Engineer: The target is a DUF559 domain-containing protein from Leucobacter, possibly just one domain of it: MLPFRELVVAADHLIRPRREHNGTSVVALGELEAAAATAKTRGIRRLRTALSLARAGAESRMETLLRLVLIEHGLPELPLQVAIHDARGKWIGRFDMADLVRKLIVEYDGEQHRTSDRQYARDANRLERARDAGYQVLRFRHTDVLQTPRETARRVAHALGLPVALLGEPLRGYLRER

The starting design is a 63-residue minibinder: SINLAVKALSEFLDDVEKSKGKDDEDAEKRYEKFVDQLEDVVAPIAEKKKKKKKKKKKKKKKK

Modelled complex:
């Protein structure tokens, strides 16, 4: 169990831009940070650390956990919820994480897949179009994130053109079970 | 106010550790329970922001 990571997950949930709020969050990260700076509740130091790792854009627990795997292994942070267009400017889709310069997409592929033929076809179509536009697409499942996180980070580092030797020690013990 | 959200978040780890009784519940289910409780804590904040920013916009959703 990694309770600290769940705190980052919860913070990401709160600060997530929401459709029902016209793309704004219920609570902004800056509002949480300001309140936490002077609060004296139990656990506040852990919360301040978690807020430093919170990012707007994750739409599920596993998206946050995948992002933390990459940060934990020293990879550069990727923008979240990235709209990608083809060479003619036509919209392809929005993806969990992407690097537009290196043309890399990193996505979490949830276990609860829709069994609808239409949903499956739309997902396959946007991935095919992204690849046709020159993107490498890396999709990870829960086992990649939870059971083999170092190998997941190695695959992303390789796709980014980074030396494997840059994959260093995990970030502070807060990202690992202590 | 947002102080309630800060309090709920800062105490979350202690609450998870206290729920380590004999009930073996996976981390995702514990997270879902906490998110439901957290949504209740922040609901008044969302309503106040709707009133203050109705000429602007906003969005709220949980998964």
């Amino acid at each position: 169990m990694l309770p600290f990571r769940e705190l980052v997950v919860a913070a990401d949930h709160l600060i997530r831009p929401r459709r029902e709020h016209n793309g704004t969050s219920v609570v902004a990260l800056g509002e949480l940070e300001a309140a936490a700076a002077t609060a004296k509740t139990r656990g506040i130091r852990r919360l301040r650390t978690a807020l430093s790792l919170a990012r707007a854009g994750a739409e599920s627990r596993m998206e946050t956990l995948l992002r933390l795997v990459l940060i934990e292994h020293g990879l550069p942070e990727l923008p979240l919820q990235v709209a990608i267009h083809d060479a003619r400017g036509k919209w392809i889709g929005r993806f969990d994480m992407a690097d537009l310069v290196r043309k890399l997409i990193v996505e979490y592929d949830g276990e609860q897949h829709r069994t609808s033929d239409r949903q499956y076809a739309r997902d396959a179509n946007r991935l095919e179009r992204a690849r046709d536009a020159g993107y490498q697409v890396l999709r990870f499942r829960h086992t990649d994130v939870l059971q083999t996180p170092r190998e997941t980070a190695r695959r992303v580092a390789h796709a980014l053109g980074l030396p494997v030797a840059l994959l260093g020690e995990p970030l502070r013990g807060y990202l690992r079970e202590r | 106010s947002i102080n309630l959200a800060v309090k709920a978040l800062s105490e979350f780890l202690d609450d998870v550790e206290k729920s380590k009784g004999k009930d073996d519940e996976d981390a995702e289910k514990r997270y879902e329970k906490f998110v439901d409780q957290l949504e209740d804590v922040v609901a008044p904040i969302a309503e106040k922001k709707k009133k203050k920013k109705k000429k602007k916009k906003k969005k709220k959703k949980k998964k």

How does it sit?

Analyst: Every structure and outcome here is a model's prediction, plausible but untested by experiment. The binder lays two helices against a mostly helical surface. On the first, binder L9 and L13 cover a hydrophobic patch that includes target L7, while E11 and D14 pair with target R42, and E17 with target R46. The second runs past target R61, A10, H13 and V26. Each round mutates the template, meaning the best binder so far.

Engineer: What does A5E do?

Analyst: It ranks far lower. Binder A5, on the first helix, only grazes target L14, and with glutamate the model finds no reliable pose. A larger, charged group is probably hard to accommodate beside that leucine.

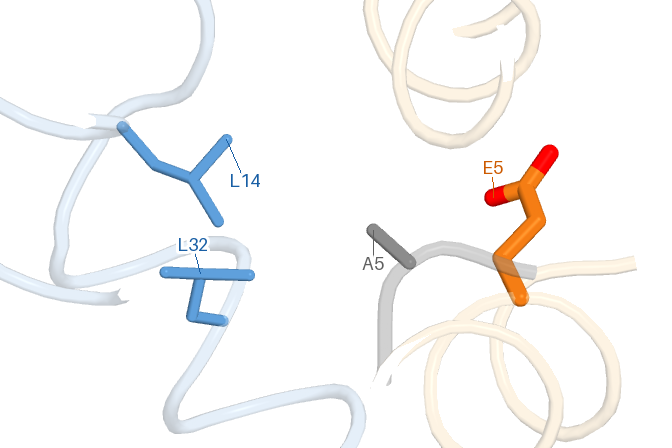
A5E with target L14 and L32, showing the old side chain in gray, the new in orange and target residues in blue. Here and below, any dashes link polar atoms that lie close in one sampled model; the text follows the consensus of the predictions, so the two can differ.

Engineer: And A27L+E39D, on the second helix?

Analyst: Predicted binding is greatly improved, and this becomes the template. Alanine hardly reached target E6 and R61, whereas leucine rests against E6. The shorter aspartate keeps the hydrogen bond to target H13 but gives up packing there and the salt bridge to target R18. Leucine filling spare room is a plausible reason, though the mutations aren't tested separately.

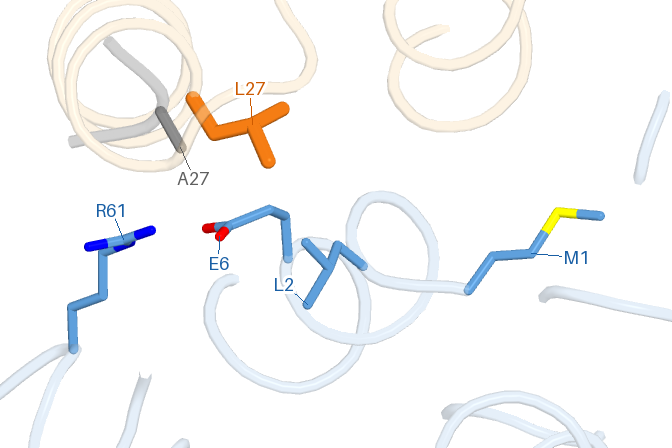
A27L with target M1, L2, E6 and R61.

Engineer: What about D40A+A43E?

Analyst: That pair is far inferior by the score. Neither position on the second helix holds a steady target contact, before or after. Elsewhere binder E28 leaves target R61 and binder S10 gains contacts, which doesn't explain so large a drop.

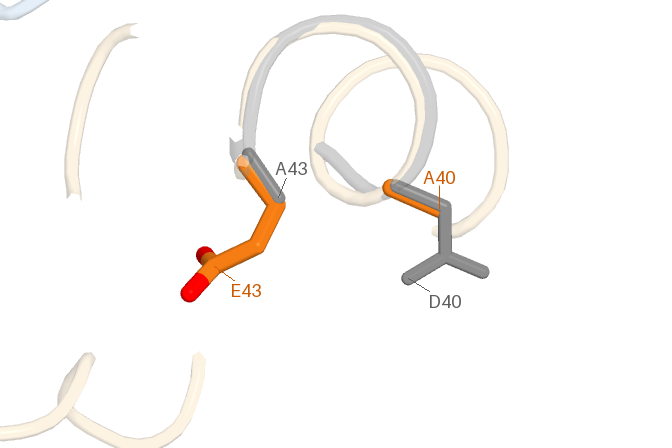
D40A+A43E, with no target residue near enough to draw.

Engineer: How does V6A+E28R fare?

Analyst: It ranks much lower. Binder V6 was nestled against target A35, A36 and L47, and binder E28 lay against target R61; the variant has no dependable pose. Alanine may leave a gap, and arginine may repel R61. Either could be responsible.

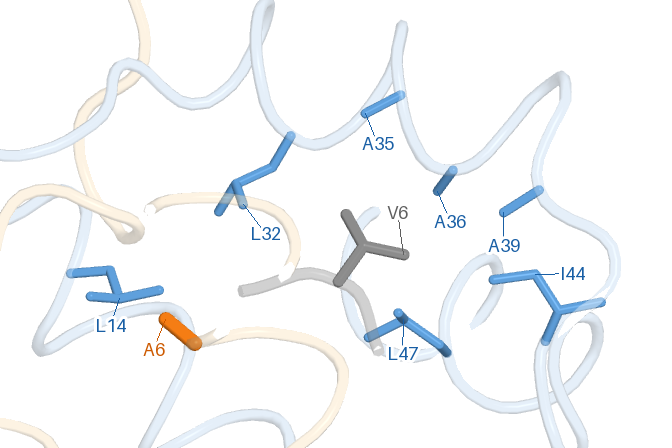
V6A, overlaid on the earlier pose, with target residues including A35, A36 and L47.

Engineer: What comes of V16K+Y31F?

Analyst: Predicted binding is reduced. Valine on the first helix touched target P3, while lysine finds no lasting partner. Phenylalanine retains tyrosine's contacts with target V9, A10 and R61. That points toward the lost valine contact, without ruling out a role for tyrosine's hydroxyl.

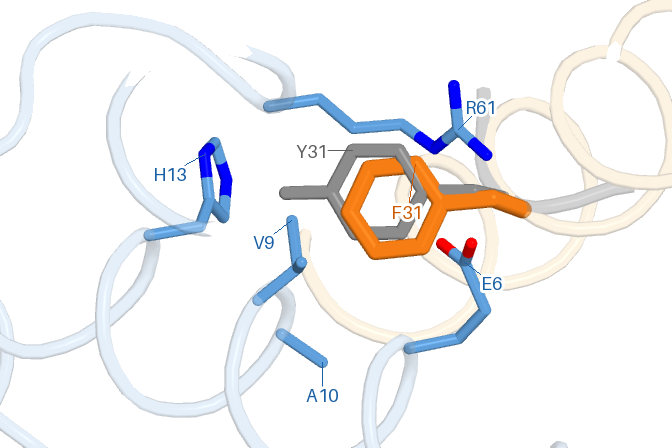
Y31F with target E6, V9, A10, H13 and R61.

Engineer: And V6Y+E17W?

Analyst: The result is far inferior by the score. No convincing pose remains to replace binder V6's packing on target A35, A36 and L47, or binder E17's salt bridge to target R46. Tyrosine may be too large for valine's niche, but the bulky tryptophan could also contribute.

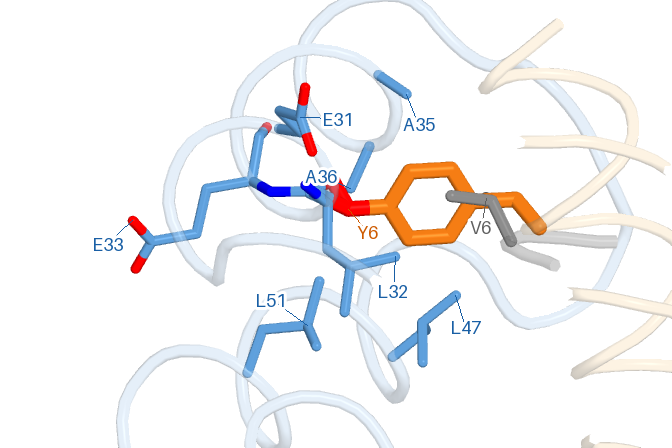
V6Y with target residues including L32, A35, A36 and L47.

Engineer: What about K22H, in the loop between the helices?

Analyst: It ranks higher and becomes the template. Lysine merely brushed target L2, whereas histidine settles against target P3. A flat ring suits a proline surface, which may explain the gain. Binder S10 also picks up a hydrogen bond to the backbone of target R42.

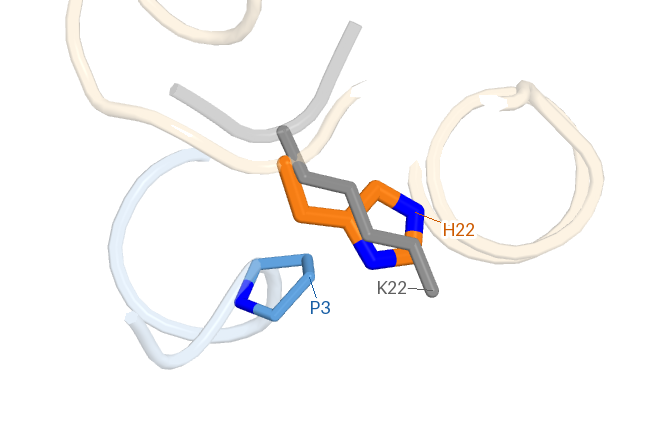
K22H with target P3.

Engineer: What does E28L do?

Analyst: Predicted binding is reduced. Both side chains lie against target R61, so the contacts alone don't account for it. Presumably a polar or negative group is a better neighbor for that arginine than a hydrocarbon is.

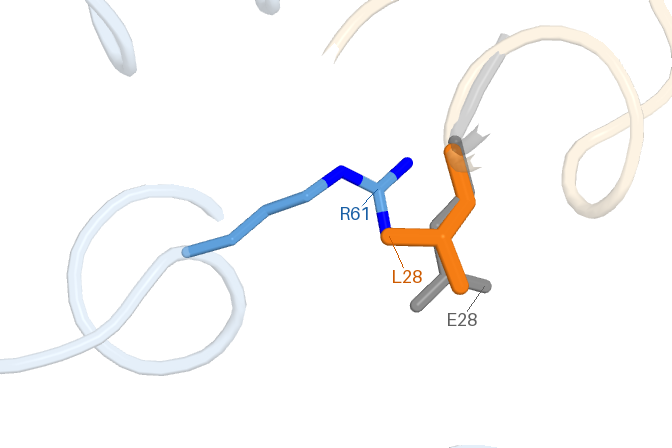
E28L with target R61.

Engineer: How about L13R+E17Q?

Analyst: It ranks far below the template. Binder L13 sat among target P3, F4, L7 and R46, and binder E17 touched P3 and paired with R46. The variant can't be placed with confidence. Arginine brings positive charge to a greasy patch beside another arginine, a likely problem, although the salt bridge is removed too.

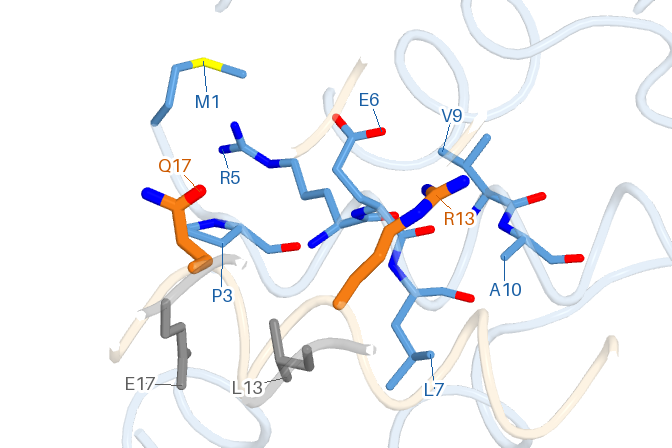
L13R+E17Q, overlaid on the earlier pose, with target residues including P3, E6 and L7.

Engineer: And D14F?

Analyst: Predicted binding is essentially unchanged, so the template stays. Aspartate formed a salt bridge with target R42; phenylalanine instead lies against R42 and target G43. The ring's packing may make up for the lost charge pair.

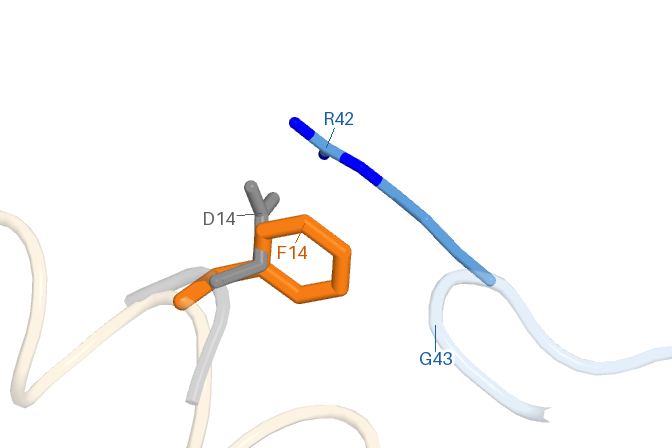
D14F with target R42 and G43.

Engineer: What happens with E17Y+V35N?

Analyst: It is much inferior by the score. Tyrosine keeps the contact with target P3 but cannot form the salt bridge to target R46, and binder H22 and L27 both come away from P3. Asparagine touches target H13 as valine did, but is more polar and a poor helix former. Crowding near P3 or a weakened second helix could explain the drop.

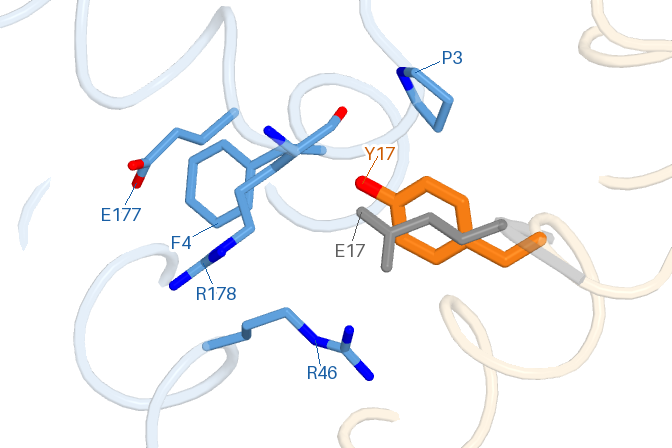
E17Y with target P3, F4, R46, E177 and R178.

Engineer: What about E28Q+Y31L?

Analyst: It ranks about level with the template and isn't kept. Glutamine stays against target R61, as glutamate did. Leucine preserves tyrosine's contacts with target V9, A10 and R61, and also reaches target E6.

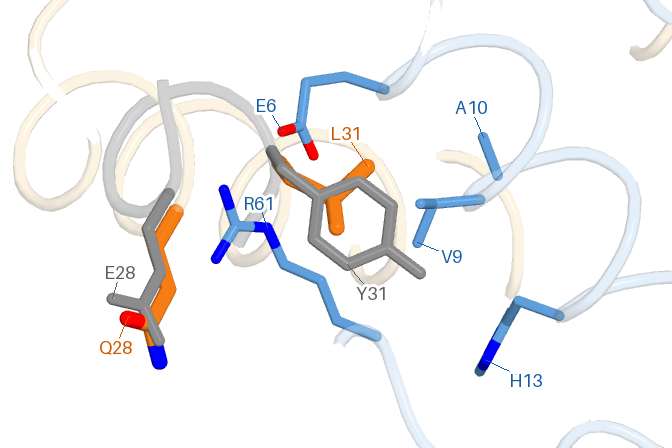
E28Q+Y31L with target E6, V9, A10, H13 and R61.

Engineer: And Y31L alone?

Analyst: Again predicted binding hardly moves, and the template stands. Leucine makes the same contacts as in the previous round, so binder position 31 seems to need neither a ring nor a hydroxyl. The comparison also suggests E28Q is neutral. Since E28L costs something, polarity may matter more than charge at binder position 28.

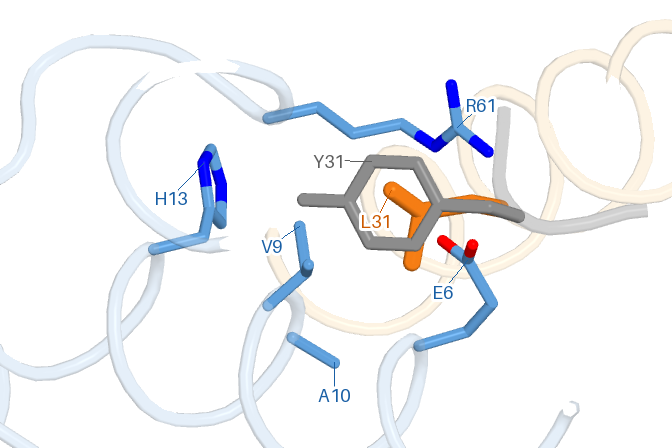
Y31L with target E6, V9, A10, H13 and R61.

Engineer: How does L9V+D39T do?

Analyst: Predicted binding is sharply reduced. Binder L9 reached target L7, A10 and L47, and binder D39 hydrogen-bonded to target H13; now there is no trustworthy pose. Valine may be too short for that hydrophobic patch, and both new residues branch near the backbone, which helices tend to dislike. Their effects can't be separated.

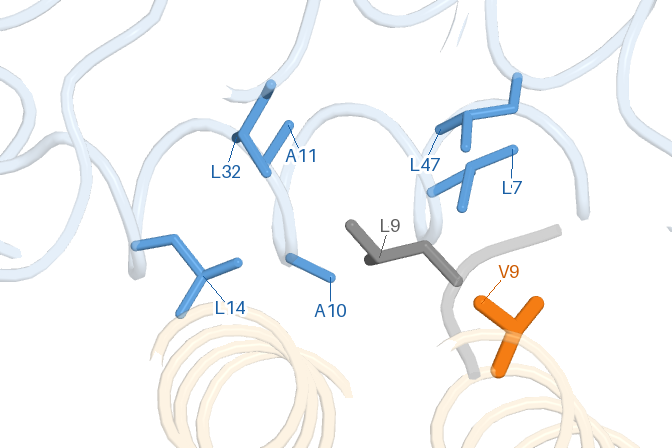
L9V, overlaid on the earlier pose, with target residues including L7, A10, L14 and L47.

Engineer: What about E17Q+L38A?

Analyst: This one is superior by the score and becomes the template. Glutamine keeps touching target P3 without the salt bridge to target R46. Alanine, on the second helix, only skims target H13 and L14, where leucine pressed on L14. Meanwhile binder L9 gains L14 and binder F12 gains target A10, so the smaller residue may let its neighbors settle in. Neither mutation is isolated, but the salt bridge appears dispensable, which makes L13R the likelier cause of the L13R+E17Q result.

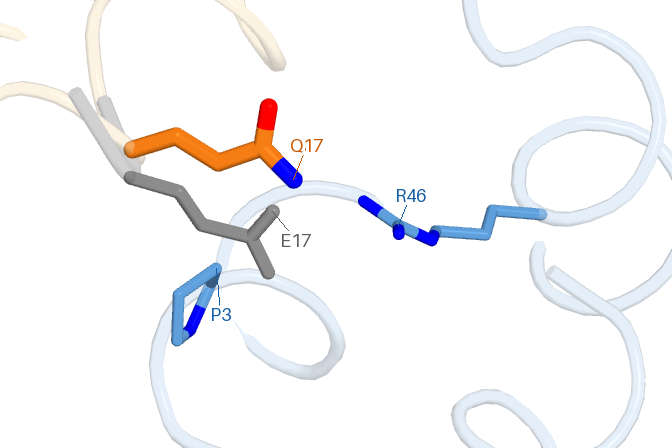
E17Q with target P3 and R46.

Engineer: And I2M+E28L?

Analyst: It ranks far lower. Binder I2, at the start of the first helix, rested on target V27, E31 and L32, while binder E28 only just reached target R61. The variant yields no reliable pose. E28L was unfavorable alone on an earlier template, so it is a suspect, though methionine may add to the loss.

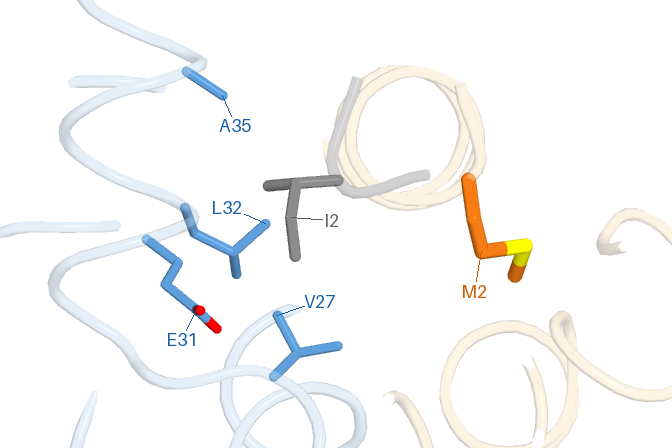
I2M, overlaid on the earlier pose, with target V27, E31, L32 and A35.

Engineer: What does I2M+D24E give?

Analyst: Predicted binding is about the same, so it isn't carried forward. Methionine holds target V27 and E31 but loses L32. Glutamate, early in the second helix, keeps aspartate's salt bridge to target R61 and its contact with target L146, but drops the hydrogen bond to target H142. Methionine looks tolerable here, which casts more suspicion on E28L in the previous round.

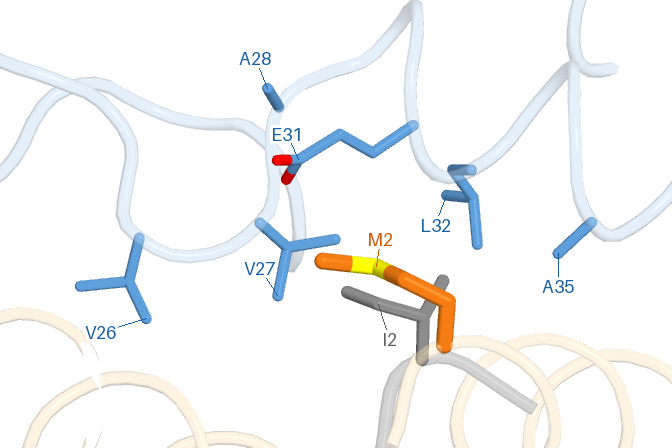
I2M with target residues including V27, E31 and L32.

Engineer: How about I2L+L13K?

Analyst: By the score it is far inferior. Leucine at binder position 2 retains only target E31, losing V27 and L32. Lysine retains only target L7, losing P3 and R46, and binder L9 slips off L7 as well. Both mutations thin the packing, and the lysine result echoes L13R, suggesting that positive charge is unwelcome there.

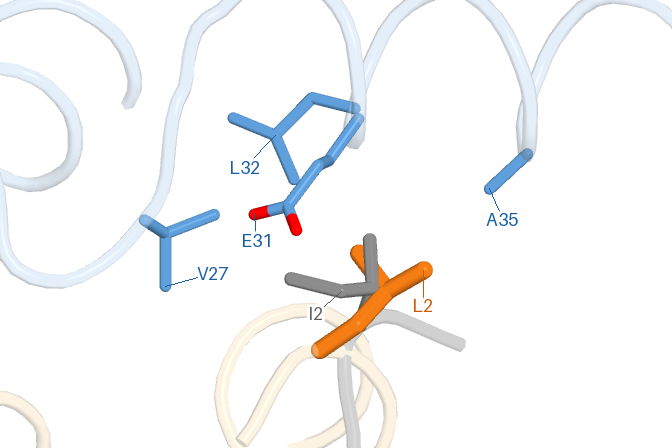
I2L with target V27, E31, L32 and A35.

Engineer: Which design is best overall?

Analyst: The template carrying E17Q+K22H+A27L+L38A+E39D. It ranks far above the start, and its predicted interface is confident.

Its sequence is: SINLAVKALSEFLDDVQKSKGHDDEDLEKRYEKFVDQADDVVAPIAEKKKKKKKKKKKKKKKK

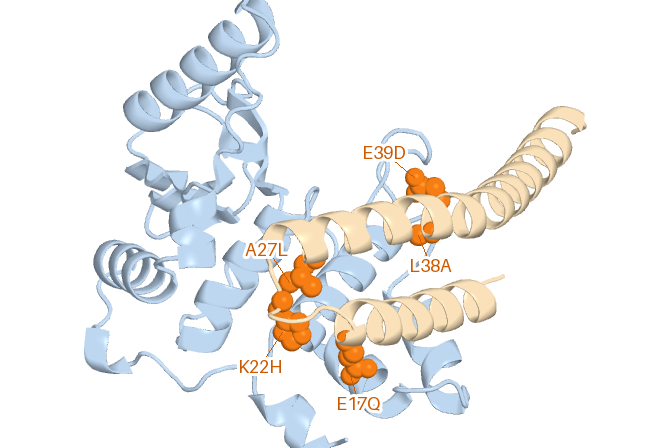
The final complex, with the target pale blue, the binder pale orange and side chains that differ from the start as orange spheres.

Engineer: So what does this target want from a binder?

Analyst: The predictions favor a closely fitted hydrophobic first helix. That means leucines at binder positions 9 and 13 over the patch around target L7, valine at 6 against target A35, valine at 16 by target P3, and isoleucine or perhaps methionine at 2 near target V27. Much of that evidence comes from paired mutations. Single mutations favor alanine over glutamate at binder position 5, and histidine over lysine at 22, against target P3.

On the second helix, they favor an acid at binder position 24 and a polar residue at 28, both near target R61, with tyrosine or leucine at 31. Leucine at 27 together with aspartate at 39, which hydrogen-bonds to target H13, is favored, as is alanine at 38 together with glutamine at 17. The salt bridges to target R18, R42 and R46 each appear expendable.

The predictions argue against positive charge at binder position 13 and leucine at 28 and, less firmly, against resizing 6 or 9, lysine at 16 or large aromatics at 17. Even positions away from the target deserve care, as D40A+A43E suggests.